Target, a universal stress protein from Archaeoglobus (possibly a single domain of it): MAIVCALDTKMWEKLVNFAVEEAKIRNEKLYFVHCIEVPKLGQMAVEDALEEVGEKIGRKVLEESANIAKAKGVEFETVLSKRKDVARFILEFADTVNASLIVVGTTKKTKTGKILFGSVAQEVILNARQPVVCLK

Starting design, a 74-residue minibinder: GSEEYLFAVLKTLILGDPNDPAFQFVFERLKEYFGRIKDKSEVKEVEKFLKEEMEDPEYRETARKILELLREAQ

Here is the predicted structure of the unmutated complex.
């Protein structure tokens, strides 16, 4: 069985540290998943360039995440996805690898300090068959 | 769609490398995109996001440049 860790670009280190320790405790393989989001802007060339920027950022995050897992002796794989429906990809991937746990981060805070689940985290929490840990 | 996912664009550029030709290509075209924004409340939300990012020293310079571009387009 495996742990799926869905990484964003700002909270990734916190997510990785939690997931690596959990993978060690469970003696399970760890998947680091990052999805590149490219909005529709009405200009294909701009969308392609933005995707290229996002891919470079995502590869750096996954590389650093892999280095942390490797240093801790955890079996892992990295996945970079261009799928538009991020939550659906995470859910489908978790089912495909027979995940025992999905780890996600919160993507939004209100001005009042209330924690809001971003649309991806909310959809994963509501539809996952697996336990979901949401870090803040 | 009319929403355009503007914050996803800005979050990506904030973390990008200003020396990357792909970054520069997107950055140069942001002014046109910002000039199409008709809703003042959307402009204010973008400004607020950029000002919040400027509080982080790592993102401050890129966020400041994007904010200047937004204001030039208004």
């Amino acid at each position: 069985m495996a742990i799926v860790c869905a990484l964003d670009t700002k909270m990734w280190e916190k997510l990785v540290n939690f997931a690596v320790e959990e993978a060690k405790i469970r003696n399970e393989k760890l998947y680091f998943v990052h999805c590149i989001e490219v909005p529709k802007l009405g200009q294909m060339a701009v969308e392609d360039a933005l995707e290229e920027v996002g891919e470079k950022i995502g590869r750096k995050v996954l590389e650093e995440s892999a280095n942390i897992a490797k240093a801790k002796g955890v079996e892992f794989e990295t996945v970079l996805s261009k799928r538009k429906d991020v939550a659906r990809f995470i859910l489908e991937f978790a089912d495909t690898v027979n995940a025992s746990l999905i780890v996600v981060g919160t993507t939004k805070k209100t001005k009042t300090g209330k924690i809001l689940f971003g649309s991806v985290a909310q959809e994963v929490i509501l539809n996952a068959r697996q336990p979901v840990v949401c870090l803040k | 769609g009319s929403e355009e996912y503007l914050f996803a664009v800005l979050k990506t550029l904030i973390l990008g490398d200003p020396n990357d030709p792909a970054f520069q290509f997107v950055f140069e075209r942001l002014k046109e995109y910002f000039g199409r924004i008709k809703d003042k409340s959307e402009v204010k939300e973008v400004e607020k996001f950029l000002k919040e990012e400027m509080e982080d020293p790592e993102y401050r310079e890129t966020a400041r440049k994007i904010l200047e571009l937004l204001r030039e387009a208004q």

The site lay along a target helix that presented a largely nonpolar face of Ala45, Val46, Ala49, Leu50, Val53 and Ile57, with charged Glu52 and Lys56 alongside. Two target loops bordered it, one running from Asp8 to Lys10 and the other from Glu37 to Leu41. The starting binder covered this surface with its first two helices, while its third and fourth reached the target's Lys10. All structures and binding effects described here were computed, and none was measured in a laboratory.

Each step was compared with the working design, the best obtained up to that point. Swaps always refer to binder residues.

The first step, threonine 12 to serine with glutamate 53 to asparagine, was predicted to diminish binding greatly. Thr12 had rested against the target's Leu50 and Val53, and Glu53 had formed a salt bridge with the target's Lys10. The swaps removed a methyl group and a charge, and either loss could have mattered. The variant could not be placed reliably on the target and was discarded.

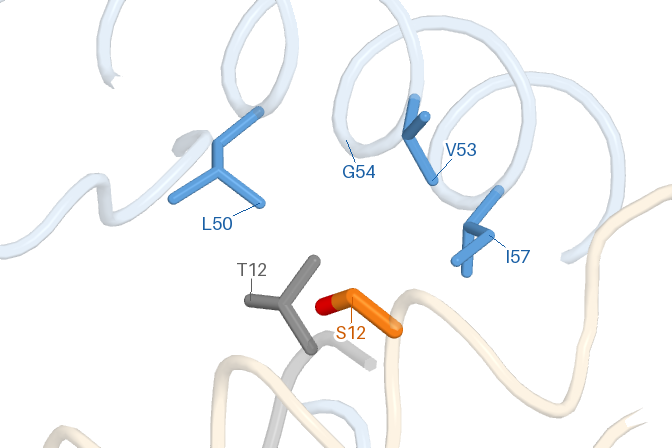
Threonine 12 to serine near the target's Leu50, Val53, Gly54 and Ile57, with the old side chain gray, the new one orange and target residues blue. Each close-up shows one of several predicted models, with close polar atoms joined by dashes; only those that persist from model to model count as bonds in the text.

Changing tyrosine 5 to arginine and phenylalanine 25 to alanine diminished predicted binding and left the binder's position uncertain. Tyr5 had only grazed the target's Lys40, whereas Phe25 had spanned its Ala45, Val46 and Ala49. Losing that broad ring seemed the likelier cause, although the swaps were not separated.

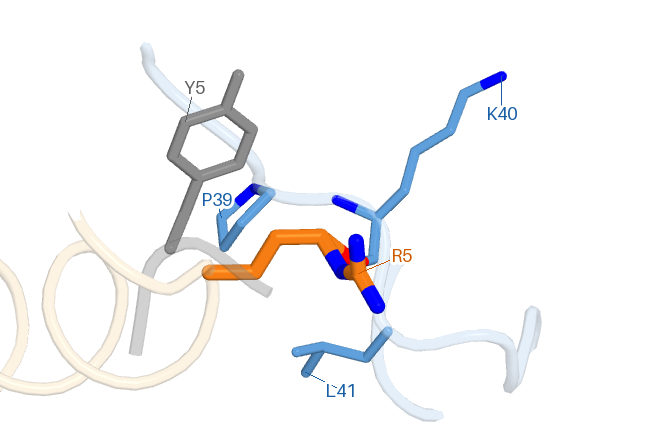
Tyrosine 5 to arginine beside the target's Pro39, Lys40 and Leu41.

The next step combined glutamate 4 to lysine, leucine 15 to histidine, alanine 22 to leucine and phenylalanine 25 to alanine, and predicted binding fell sharply. Glu4 had no lasting contact, but Leu15 had met the target's Thr9 and Ile57, and Ala22 its Ala49 and Glu52. With the Phe25 ring also gone, three contact points had changed at once, and no dependable complex emerged.

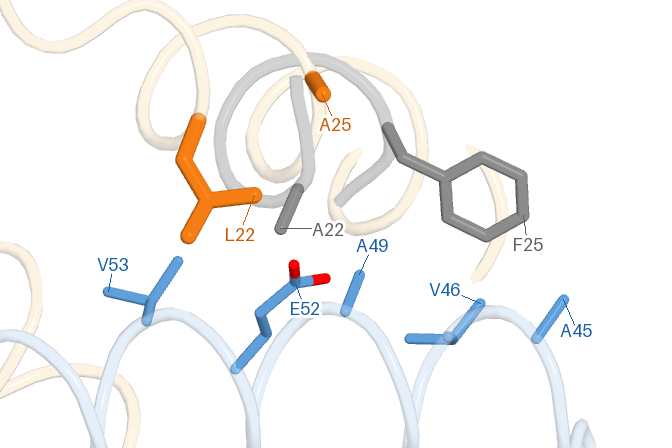
Alanine 22 to leucine and phenylalanine 25 to alanine, facing the target's Ala45, Val46, Ala49, Glu52 and Val53.

Threonine 12 to isoleucine, made alone, was predicted to boost binding. The new side chain in the first helix met the same target residues, Leu50 and Val53, while a peripheral contact between binder Lys48 and target Lys111 faded. Isoleucine retains threonine's branched shape but replaces its hydroxyl with hydrocarbon, which probably suited these greasy neighbours better. Ile12 entered the working design.

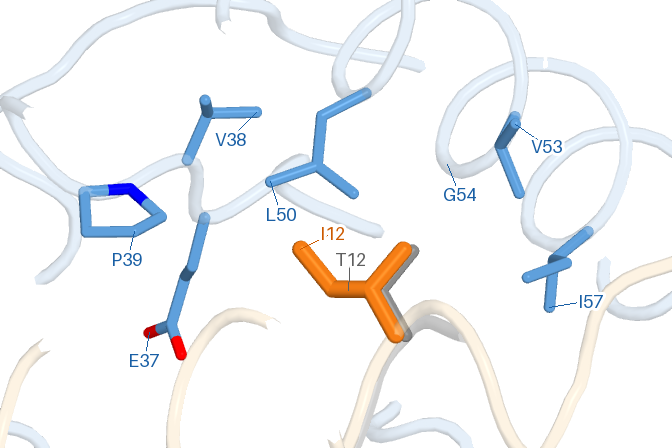
Threonine 12 to isoleucine among the target's Val38, Leu50, Val53 and Ile57.

Leucine 15 to serine, glycine 16 to tryptophan, valine 26 to methionine and lysine 48 to glutamate together diminished predicted binding severely. Gly16 had skimmed the target's Val53 and Ile57, where tryptophan may have lacked room, and Val26 had fitted against its Ala49 and Leu50. Serine also shortened the nonpolar reach of position 15, while Lys48 had been only marginally involved. Without a credible binding position, no single cause could be identified.

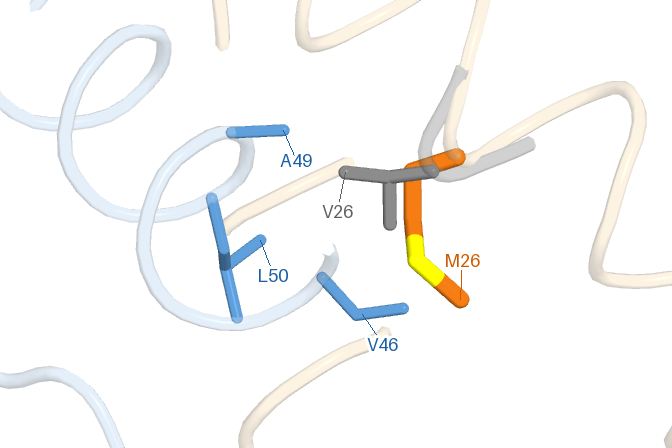
Valine 26 to methionine near the target's Val46, Ala49 and Leu50, with the variant laid onto the earlier design's pose.

Isoleucine 14 to valine with leucine 15 to alanine boosted predicted binding. Position 14 stayed clear of the target. Ala15 kept the contact with the target's Ile57 but gave up Thr9, whose backbone now formed a hydrogen bond with binder Tyr59. The smaller side chain may have let that target loop settle closer, though neither swap was tested alone. Both were carried forward.

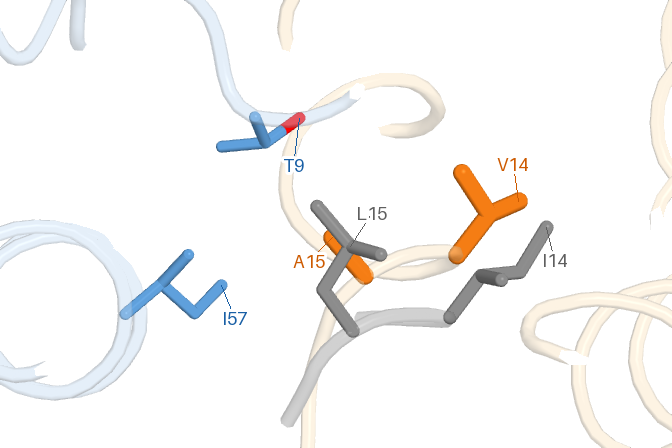
Leucine 15 to alanine and isoleucine 14 to valine, with the target's Thr9 and Ile57.

A large loss of binding was predicted for valine 26 to tyrosine with tyrosine 59 to aspartate, and the complex became poorly defined. Tyrosine may have been too bulky for valine's place against the target's Ala49 and Leu50. Aspartate, though opposite in charge to the target's Lys10, lacked the ring that had lain against that residue and the reach that had served the bond to Thr9.

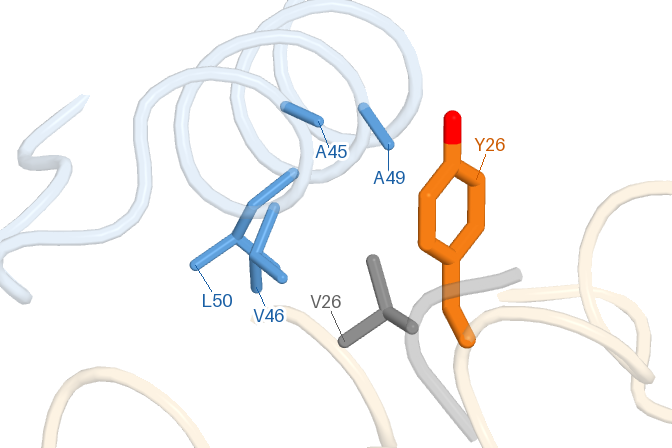
Valine 26 to tyrosine near the target's Ala45, Val46, Ala49 and Leu50, with the variant laid onto the earlier design's pose.

Phenylalanine 25 to asparagine with glutamate 52 to arginine also diminished predicted binding greatly, yielding no trustworthy arrangement. The binder's Glu52 had made no regular contact, so suspicion fell on position 25, where a small polar amide was a poor substitute for a ring covering the target's Ala45, Val46 and Ala49.

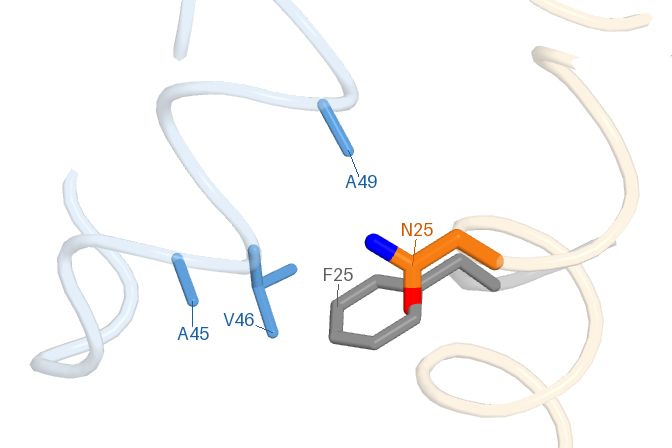
Phenylalanine 25 to asparagine opposite the target's Ala45, Val46 and Ala49.

Phenylalanine 23 to leucine was predicted to diminish binding. Phe23, in the second helix, had merely brushed the target's Val53, while leucine engaged both Val53 and Ala49. However, the binder shifted. Its Tyr5 and Ile12 reached the target's Leu41 and Val38, but Asp20 lost its packing against target Lys56, and Ala22 left target Ala49. The local gain apparently came at the expense of the overall fit.

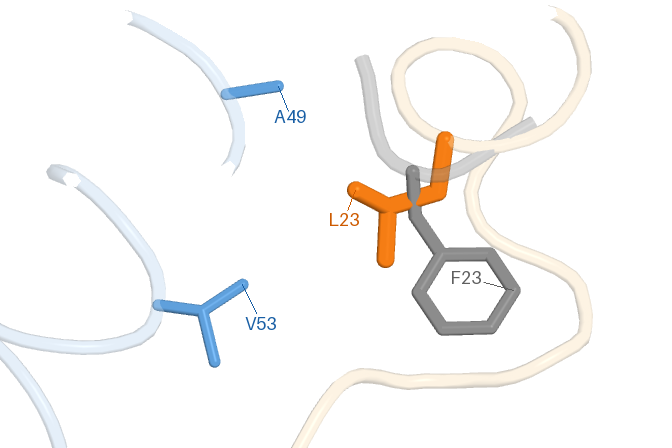
Phenylalanine 23 to leucine by the target's Ala49 and Val53, with the old binder laid onto the new pose.

Predicted binding was likewise diminished by valine 9 to histidine. Valine had nestled among the target's Pro39, Leu41 and Leu50, and histidine retained only Leu50. Binder Tyr5 gained contact with target Leu41 and a hydrogen bond to target Glu47, without making up the difference. A flat, polar ring presumably filled this nonpolar corner less well.

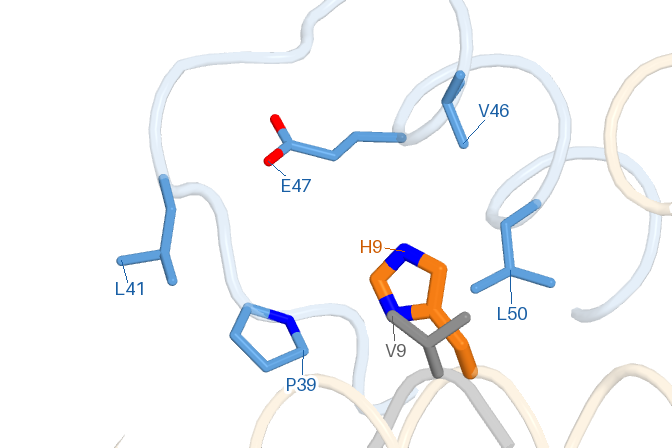
Valine 9 to histidine among the target's Pro39, Leu41, Val46, Glu47 and Leu50.

Tyrosine 5 to alanine, valine 9 to glutamine, isoleucine 12 to arginine and tyrosine 59 to isoleucine were together predicted to diminish binding severely, and no reliable placement was found. Polar and charged groups replaced the two hydrocarbon side chains flanking the target's Leu50, a plausible cause. The rings that had met the target's Pro39 and Lys10 were removed as well.

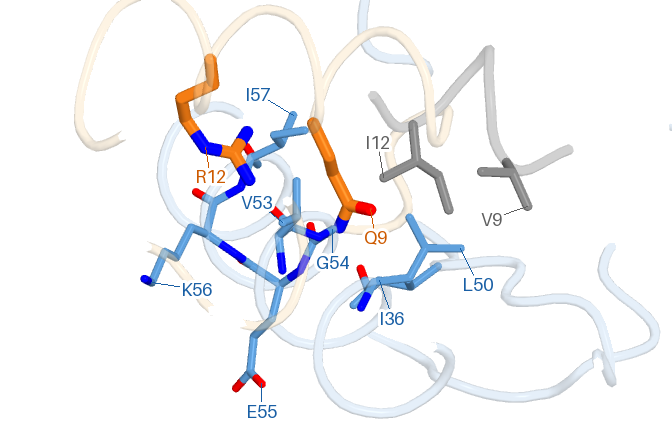
Isoleucine 12 to arginine and valine 9 to glutamine near the target's Leu50, Val53 and Ile57, with the variant laid onto the earlier design's pose.

Tyrosine 5 to lysine with leucine 13 to phenylalanine lowered predicted binding markedly. Lys5 actually extended tyrosine's contact with the target's Pro39 to Lys40 and Leu41, and formed a hydrogen bond to the Lys40 backbone. Phe13, however, scarcely reached the target's Leu50, which leucine had contacted, and binder Ile12 traded target Val53 for Val38. Extra loop contacts seemed unable to offset a looser hold on the helix.

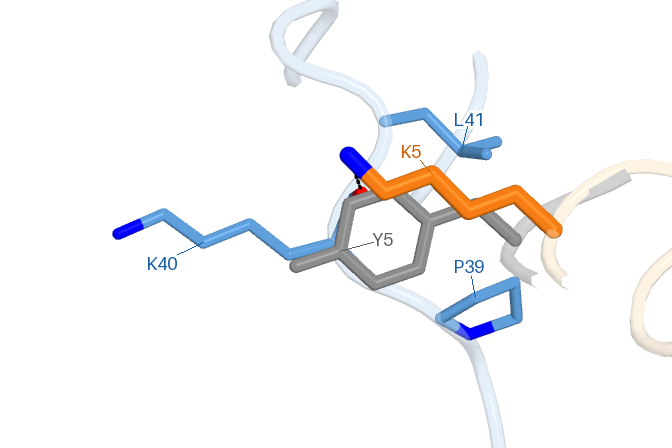
Tyrosine 5 to lysine alongside the target's Pro39, Lys40 and Leu41.

The combination of alanine 15 to proline, glycine 16 to aspartate, alanine 22 to tyrosine and leucine 70 to phenylalanine greatly diminished predicted binding, leaving the binding mode unresolved. Proline could have distorted the end of the first helix, aspartate put a charge near the target's Val53 and Ile57, and tyrosine may have crowded its Ala49 and Glu52. Leu70 had lain outside the interface.

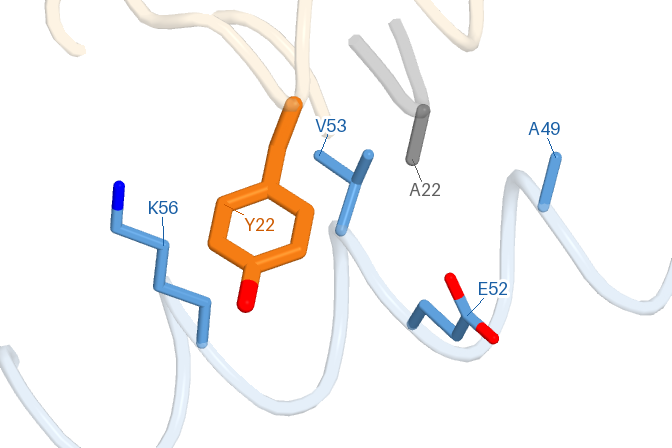
Alanine 22 to tyrosine near the target's Ala49, Glu52, Val53 and Lys56.

Glycine 1 to serine left predicted binding essentially unchanged. Neither residue engaged the target from the start of the chain, and a new salt bridge between binder Asp56 and target Lys10 brought no evident benefit. The working design kept its glycine.

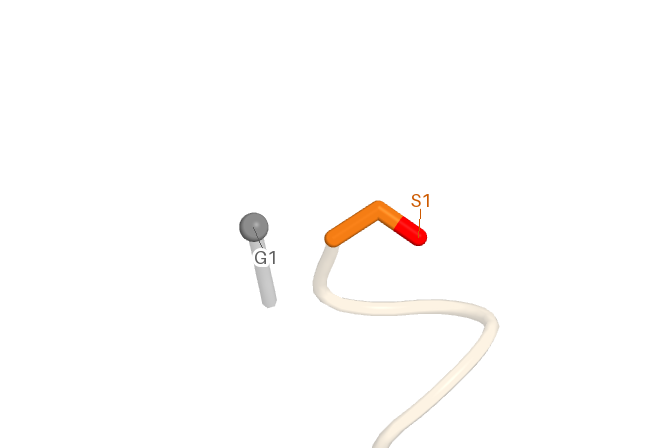
Glycine 1 to serine, with no target residue close enough to be drawn.

Glutamate 52 to phenylalanine with aspartate 56 to phenylalanine made little difference to predicted binding. Phe52 found the target's Lys108, Phe56 leaned on its Lys10, which aspartate had only grazed, and minor contacts appeared elsewhere. Covering flexible, exposed lysines may simply have offered little reward, and neither swap was kept.

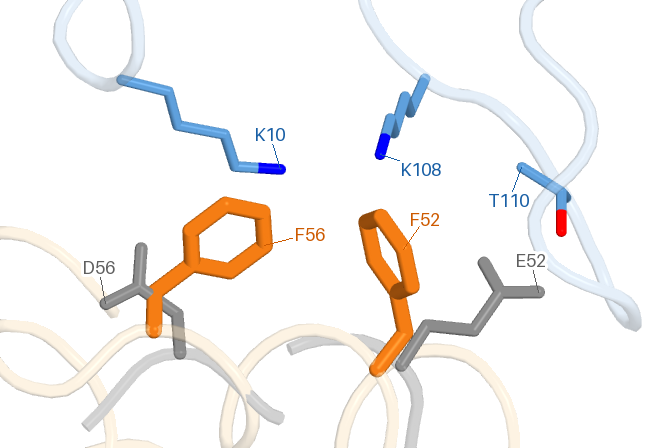
Glutamate 52 and aspartate 56 to phenylalanine, near the target's Lys10, Lys108 and Thr110.

Aspartate 20 to leucine was predicted to leave binding about the same and was not adopted. This loop residue gave up a salt bridge with the target's Lys56, though it still lay against that side chain, and shed an unfavourable approach to the target's Glu52. Binder Asp17 took over the salt bridge, while binder Leu13 lost target Leu50. The gains and losses may have cancelled.

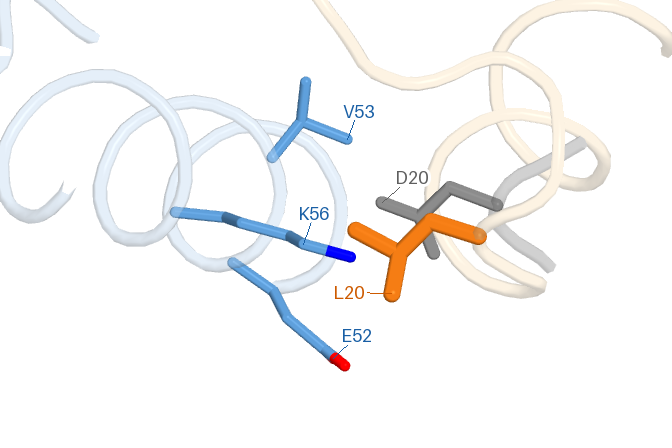
Aspartate 20 to leucine beside the target's Glu52, Val53 and Lys56.

Alanine 8 to glycine, tyrosine 33 to histidine, tyrosine 59 to phenylalanine and lysine 65 to leucine were jointly predicted to boost binding. Gly8 largely withdrew from the target's Pro39, and Phe59 stayed against its Lys10 without the hydrogen bond to Thr9. Positions 33 and 65 remained off the interface. Meanwhile, binder Lys11 formed a salt bridge with target Asp8, and binder Ile12 reached target Val38. A slightly closer seating of the first helix could explain the gain, but no one swap could be credited. All four were retained.

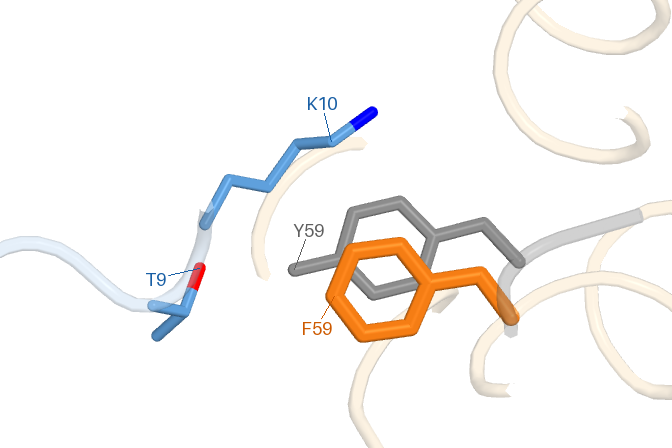
Tyrosine 59 to phenylalanine next to the target's Thr9 and Lys10.

This design was the best overall, with a confidently modelled interface and much stronger predicted binding than the start. It carried Gly8, Ile12, Val14, Ala15, His33, Phe59 and Leu65.

Final design: GSEEYLFGVLKILVAGDPNDPAFQFVFERLKEHFGRIKDKSEVKEVEKFLKEEMEDPEFRETARLILELLREAQ

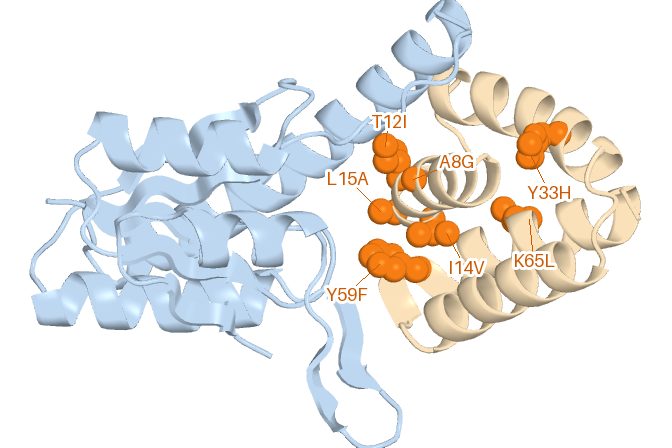
The whole final complex, with the target pale blue, the binder pale orange and the side chains that differ from the start as orange spheres.

Taken together, the predictions favored a close nonpolar fit around the target's Ala49, Leu50 and Val53. This came from aliphatic side chains at binder positions 9, 12, 13 and 26, with isoleucine over threonine at 12 the only gain traced to a single swap. The preferred designs also kept a phenylalanine at 25 across the target's Ala45, Val46 and Ala49, a phenylalanine behind the contact at 23, and small residues at 15, 16 and 22. At the rim, they held an aromatic ring at 59 against the target's Lys10, with no need for a hydroxyl. Binder Lys11, Asp20 and Glu53 paired with target Asp8, Lys56 and Lys10, although Asp20 was replaceable. The predictions disfavored polar residues at 9 and 12, removal of the ring at 25, and added bulk at 13, 16, 22 and 26, though most of that evidence came from combined swaps. Extra contacts at the edge brought no predicted benefit when the hold on the target helix loosened.